Scientist: The target is a bacterial DUF2007 domain-containing protein.

Target sequence: MRELVMTNDLVLISYVEALLADQGIEAVVFDRNISLMEGSIGAFPRRVVVADDHWSRASRVLKDAGLGQWIVENEGL

Starting minibinder: SSEELKKEAFREGVRLERRVRDQLPPSLQREFRRKAGPLAMSFFRAIAAIPGFTEKDARRLLAALERRLEALKEEIRAQ

Computed backbone of the complex, before any changes:
Amino acid sequence: MRELVMTNDLVLISYVEALLADQGIEAVVFDRNISLMEGSIGAFPRRVVVADDHWSRASRVLKDAGLGQWIVENEGL
Amino acid sequence: SSEELKKEAFREGVRLERRVRDQLPPSLQREFRRKAGPLAMSFFRAIAAIPGFTEKDARRLLAALERRLEALKEEIRAQ
């Protein structure tokens, strides 16, 4: 599993999930509801992750939809 | 529930984007996708902001989205 998007924007997460599902790509979201109960302390962004072998295709789907700025890319690649 | 209806409206919005995009020649579809994303996001934020979201809200808002996507398609065709 590889991280695709890190954000606290729940609408963006839902849109990303819908885009990927339309293309047959399953995504998993970690820490989806934690920030609502913790206030602002320890509020880490939620993570949208996909299977390693889907990451490039998922990345392209998001770039084509104008969401490329949200994609997590490893440095030094 | 209201939240489940919102999620389904998001999915319908994405399917609607694809249906409208598919009416363009393939050479223009990338530009459509790039411009449709921010438009769809603005629309999805409006959905998310409605307390007590109903199926009637979904039908009305998705019809409005369709009109905006059709207008974008025609704008891109005209270039």
């Amino acid at each position: 599993m590889r991280e695709l998007v890190m954000t606290n924007d729940l609408v963006l997460i839902s849109y990303v999930e819908a885009l990927l599902a339309d293309q047959g790509i399953e995504a998993v979201v970690f820490d989806r509801n934690i920030s609502l109960m913790e206030g602002s302390i320890g509020a880490f962004p939620r993570r949208v992750v996909v299977a390693d072998d889907h990451w490039s295709r998922a990345s392209r789907v998001l770039k084509d939809a104008g969401l490329g700025q949200w994609i997590v890319e490893n440095e030094g690649l | 529930s209201s939240e489940e209806l919102k999620k389904e409206a998001f999915r319908e919005g994405v399917r609607l984007e694809r249906r409208v995009r598919d009416q363009l020649p393939p050479s223009l579809q990338r530009e459509f996708r790039r411009k449709a994303g921010p438009l769809a996001m603005s629309f999805f934020r409006a959905i998310a902001a409605i307390p007590g979201f109903t199926e009637k809200d979904a039908r009305r808002l998705l019809a409005a989205l369709e009109r905006r996507l059709e207008a974008l398609k025609e704008e891109i065709r005209a270039q």

Colleague: Every structure and effect here is computed, and none comes from a binding measurement.

Scientist: The first round is R11Q, on the binder's first helix, where the arginine only grazes target A18. What happens?

Colleague: The predicted effect is negative, so the start remains the running best. The glutamine rests against target A18, and binder F44 gains contact with target S14 and A18. These added contacts don't explain the decline.

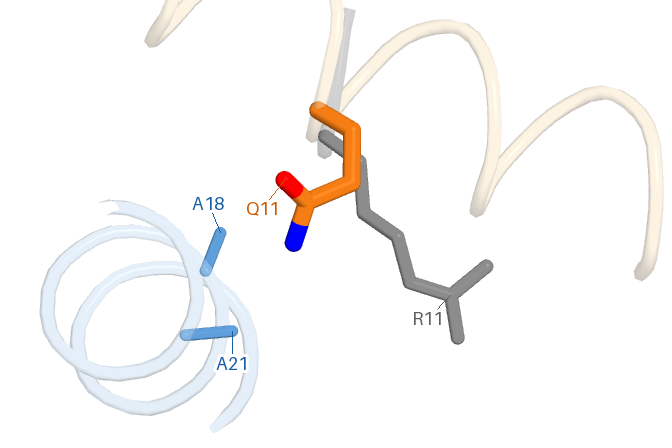
R11Q near target A18 and A21, with the old side chain gray, the new one orange and target residues blue. The close-ups each come from a single predicted structure, whose polar contacts are dashed; a bond that most other predictions lack is treated as absent in the text.

Scientist: What about A48L, on the second helix? The alanine lightly brushes target V11.

Colleague: Strongly negative. The binder can no longer be placed reliably on the target. There may be too little room here for leucine's larger, branched side chain.

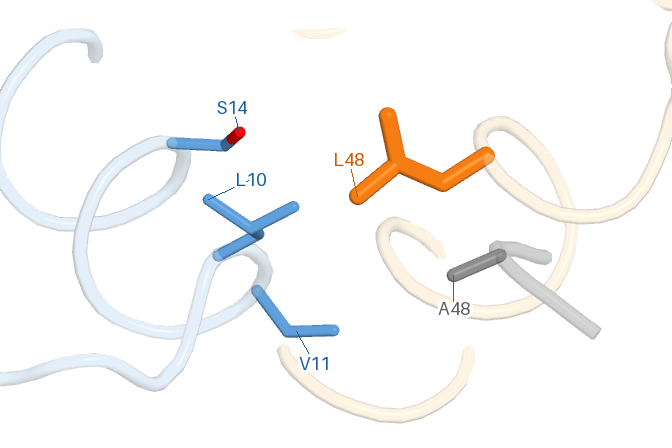
A48L beside target L10, V11 and S14.

Scientist: And R11K, back at the arginine that skims target A18?

Colleague: Essentially neutral, and it isn't kept. Lysine skims A18 too, while binder E17 comes against target Y15. One long, positively charged side chain probably behaves much like the other.

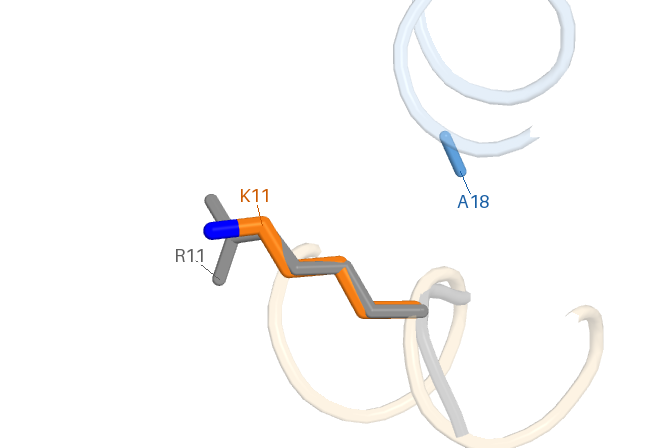
R11K with target A18.

Scientist: What does R11G do to that same marginal contact with target A18?

Colleague: The effect is positive, and this becomes the running best. Glycine has no lasting target contact, but binder F44 now reaches target S14 and A18. Removing the side chain may let the surfaces settle together. R11Q brings the same F44 contacts and fares worse, though, so they can't be the whole explanation.

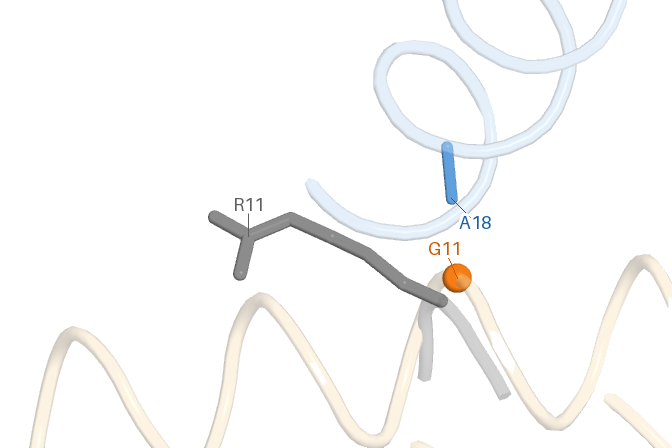
R11G opposite target A18.

Scientist: Next is R45M, on the second helix. The arginine forms a salt bridge with target D9 and leans on target V11.

Colleague: That has a large negative effect, and no dependable bound arrangement emerges. Methionine is long and flexible but uncharged, which suggests that nonpolar contact alone can't stand in for arginine here.

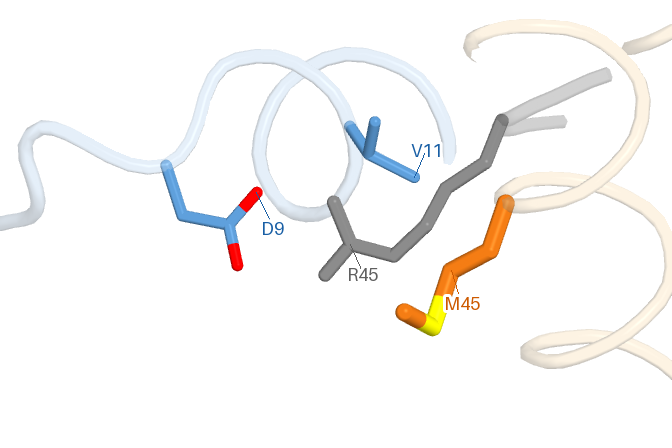
R45M near target D9 and V11.

Scientist: How does F44N fare? This second-helix ring lies across target S14, Y15 and A18.

Colleague: The prediction is sharply negative. Asparagine makes a hydrogen bond to target S14, but the ring's packing is gone, as is the salt bridge from binder R45 to target D9. A small polar group apparently can't make up for a broad hydrophobic surface.

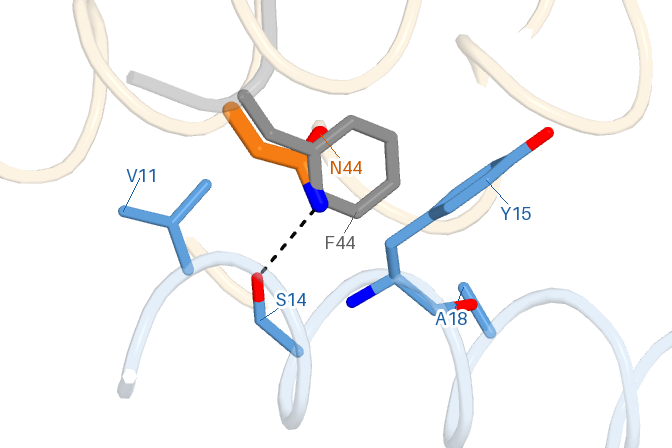
F44N with target V11, S14, Y15 and A18.

Scientist: And R45H, replacing the arginine that meets target D9 and V11?

Colleague: Heavily negative, with the binder's placement uncertain. Histidine is shorter and mostly uncharged at neutral pH. Taken with methionine, it suggests that this position needs arginine's reach and charge near the target's aspartate.

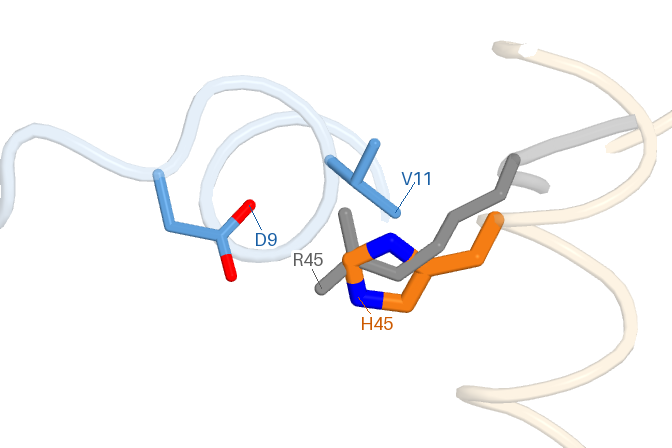
R45H beside target D9 and V11.

Scientist: What if the ring over target S14, Y15 and A18 gives way to another hydrophobic side chain, with F44L?

Colleague: The effect is again strongly negative, and the modelled complex is unreliable. Hydrophobicity alone seems insufficient. Both leucine and asparagine lack the wide, flat face that probably fits this stretch of target helix.

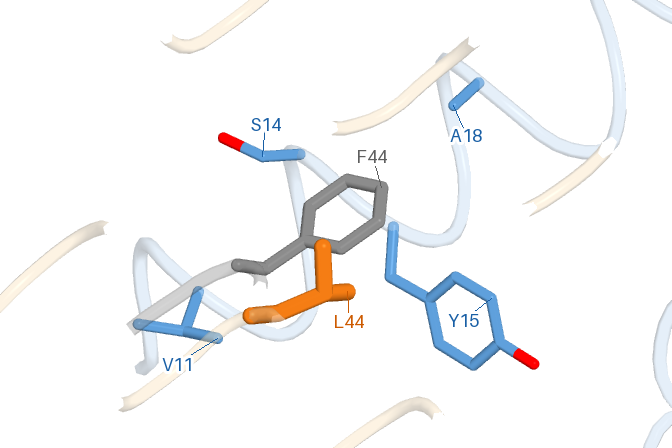
F44L with target V11, S14, Y15 and A18.

Scientist: Now F10Q, on the first helix. In the running best, this phenylalanine sits against target S14.

Colleague: It comes out positive and is carried forward with R11G. Glutamine only brushes target S14 and A18, and binder K7 gains a salt bridge with target E17. This may be a partly exposed rim position that suits a polar side chain.

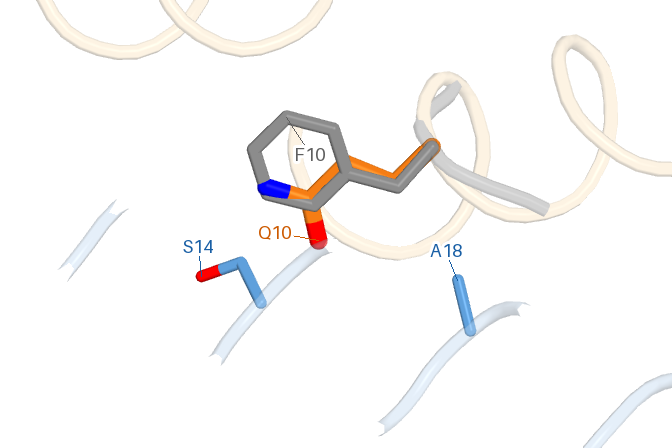
F10Q near target S14 and A18.

Scientist: What about M41W? The methionine, on the second helix, nestles among target V11, L12 and Y15.

Colleague: A large negative effect follows, with no trustworthy placement of the binder. Methionine can bend to fit a hydrophobic hollow, whereas tryptophan is probably too bulky and rigid for this one.

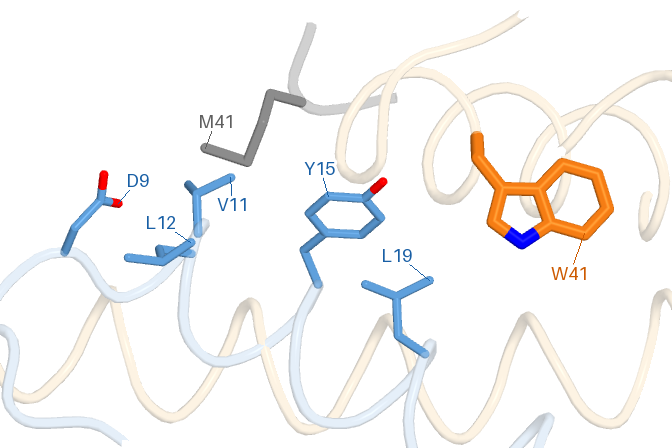
M41W laid onto the earlier design's pose, with target D9, V11, L12, Y15 and L19.

Scientist: And R15L, where the first-helix arginine makes only glancing contact with target D22?

Colleague: Strongly negative. Leucine keeps that faint contact. Binder R30 gains a salt bridge with target D64, while binder K7 loses its bridge to target E17. Positive charge may help near the acidic D22, but the contacts don't account for so large a drop.

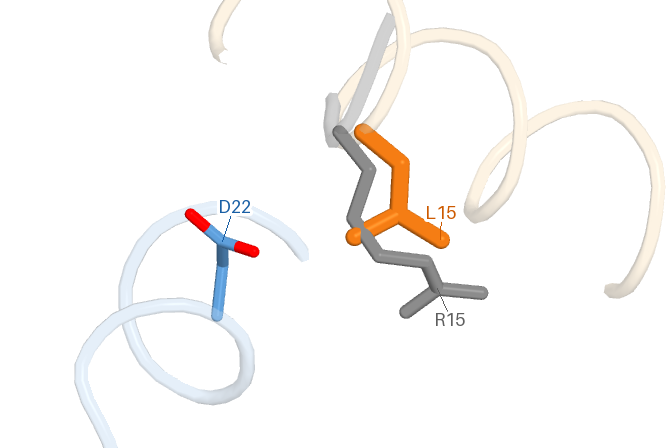
R15L beside target D22.

Scientist: This round is G37T, within the second helix. The glycine scarcely meets target Y15.

Colleague: The predicted effect is positive, so the running best becomes F10Q+R11G+G37T. Threonine hydrogen-bonds to the backbone of target A65 and rests on target L67. Binder R33 trades its salt bridge with target D64 for a hydrogen bond to target Y15, and binder K7 loses its bridge to target E17. Threonine's hydroxyl and methyl groups plausibly suit a spot where backbone lies beside a hydrophobic side chain. Replacing glycine may also steady the helix.

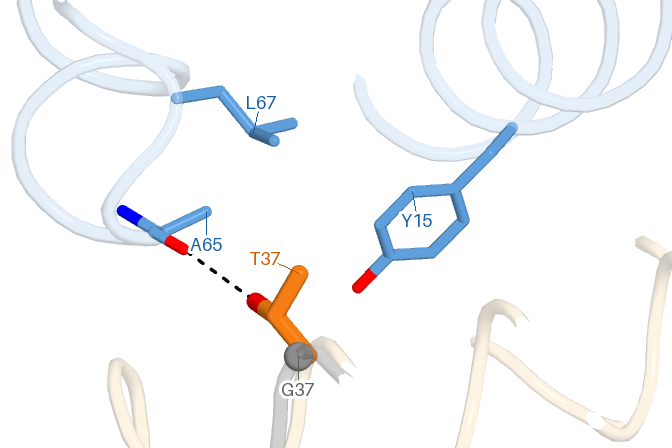
G37T with target Y15, A65 and L67.

Scientist: Does V14I change anything? That first-helix valine touches target Y15, A18, L19 and D22.

Colleague: Very little, so valine stays. Isoleucine has the same partners, and binder T37 adds contact with target Y15. The site seems to tolerate an extra carbon without benefiting from it.

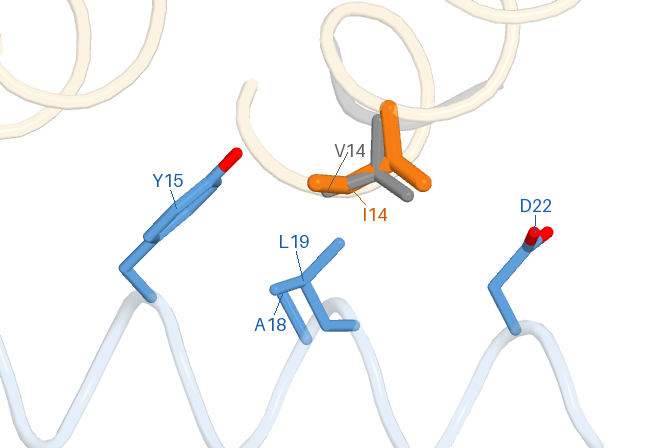
V14I among target Y15, A18, L19 and D22.

Scientist: What about Q10W, at the glutamine that skims target S14 and A18?

Colleague: The result is neutral, and glutamine is retained. Tryptophan lies against target S14, as phenylalanine does in the start. Since a large aromatic does about as well as glutamine, polarity alone is unlikely to explain the gain from F10Q.

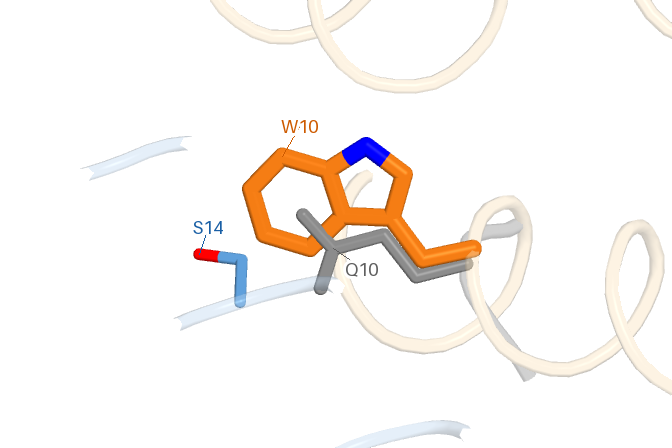
Q10W beside target S14.

Scientist: And L65F, on the third helix, where leucine has no persistent contact with the target?

Colleague: There is no appreciable effect, and it isn't kept. Phenylalanine doesn't engage the target either, presumably because this position lies outside the interface.

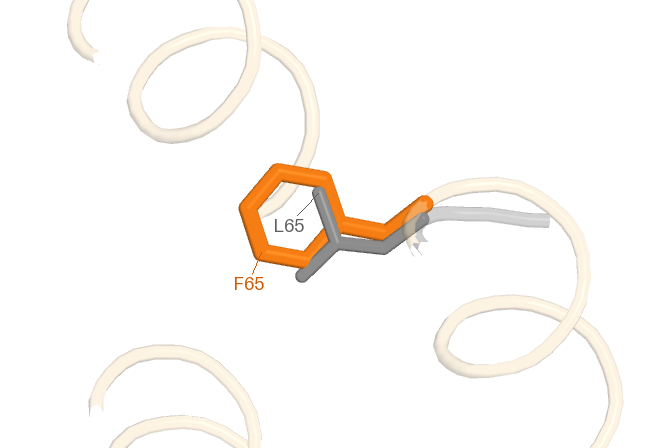
L65F, with no target residue close enough to be drawn.

Scientist: Next is E17Q, on the binder's first helix. This glutamate has no regular partner on the target.

Colleague: Neutral again, leaving the running best unchanged. Glutamine hydrogen-bonds to target Y15, and binder R18 settles against target D22. However, binder R33 loses its own hydrogen bond to Y15 and its contact with target A65. The gains and losses may simply cancel.

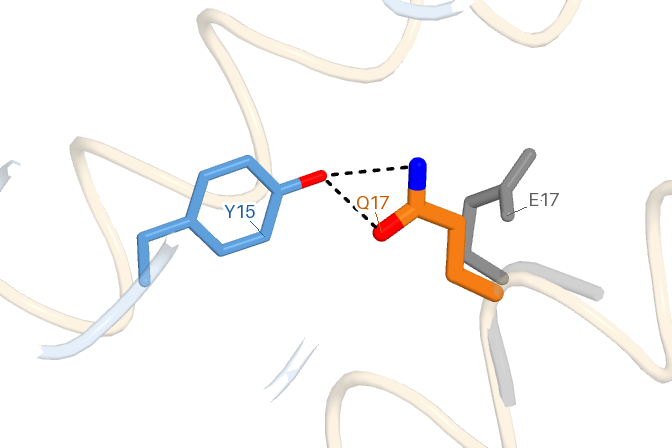
Binder E17Q near target Y15.

Scientist: What happens with M41D, at the methionine tucked against target V11, L12 and Y15?

Colleague: The prediction turns steeply negative and gives no reliable complex. Aspartate is short and charged, and stripping away its water to bury it in a hydrophobic patch is likely to be costly.

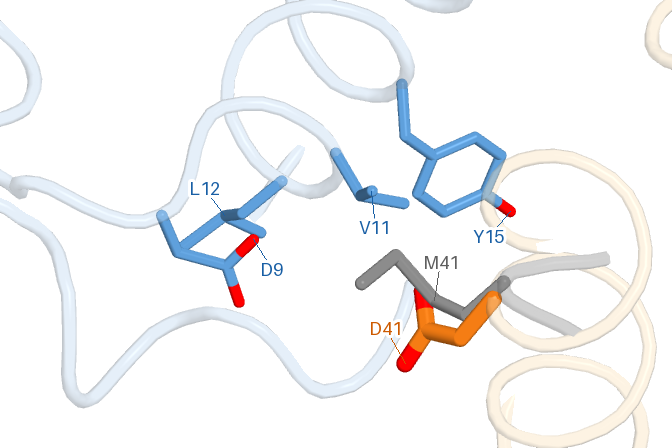
M41D laid onto the earlier design's pose, with target D9, V11, L12 and Y15.

Scientist: And M41T, starting from those same methionine contacts?

Colleague: Negative, though less severely. Threonine keeps contact with target Y15 but loses target V11 and L12, probably because it is too short. Together, the replacements here point to a need for length, flexibility and nonpolar character.

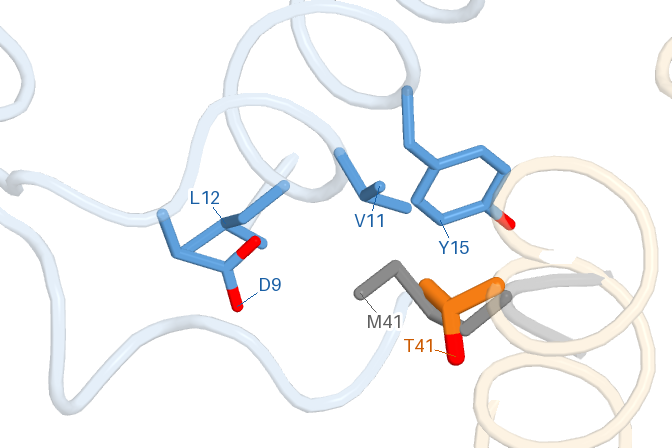
M41T with target D9, V11, L12 and Y15.

Scientist: How about R15F, at the arginine that grazes target D22?

Colleague: Its effect is negative. Phenylalanine makes no sustained target contact, although binder T37 picks up target Y15. As with leucine, the cost may come from losing positive charge near an acidic surface.

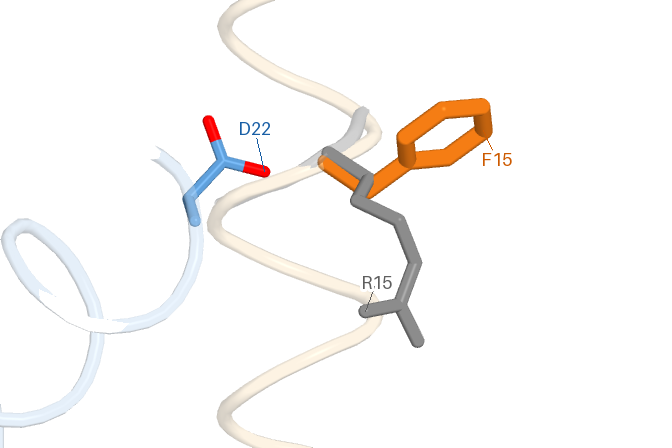
R15F near target D22.

Scientist: Which design is best overall?

Colleague: F10Q+R11G+G37T. Its predicted effect relative to the start is strongly positive, and its interface is modelled with confidence.

Its sequence is: SSEELKKEAQGEGVRLERRVRDQLPPSLQREFRRKATPLAMSFFRAIAAIPGFTEKDARRLLAALERRLEALKEEIRAQ

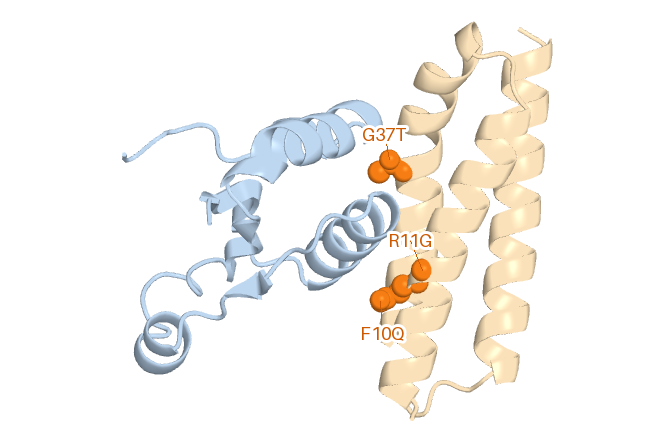
The whole final complex, with the target pale blue, the binder pale orange and the side chains changed by F10Q+R11G+G37T as orange spheres.

Scientist: So what does this target want from a binder?

Colleague: The predictions favor a well-fitted hydrophobic surface around target Y15. On the binder, that means a flexible methionine at 41 reaching target V11 and L12, and a phenylalanine at 44 spanning target S14, Y15 and A18. Valine or isoleucine suits position 14, and binder A40 also rests against target Y15.

Around that center, they favor threonine at binder position 37, meeting the backbone of target A65 and the side chain of target L67, and glycine at binder position 11. Binder R18 pairs with target D22, and binder R33 hydrogen-bonds to target Y15, though neither arginine is varied. Arginine is preferred at binder positions 15 and 45, even though the former makes little contact and the latter shows only its contact with target V11 in the final model. At binder position 10, glutamine or tryptophan serves.

The binder changes that the predictions disfavor are extra bulk at 48, a short, charged or oversized residue at 41, loss of the ring at 44, and uncharged replacements at 15 or 45. A new hydrogen bond or salt bridge does not by itself improve predicted binding, so each has to be weighed against what the replacement gives up.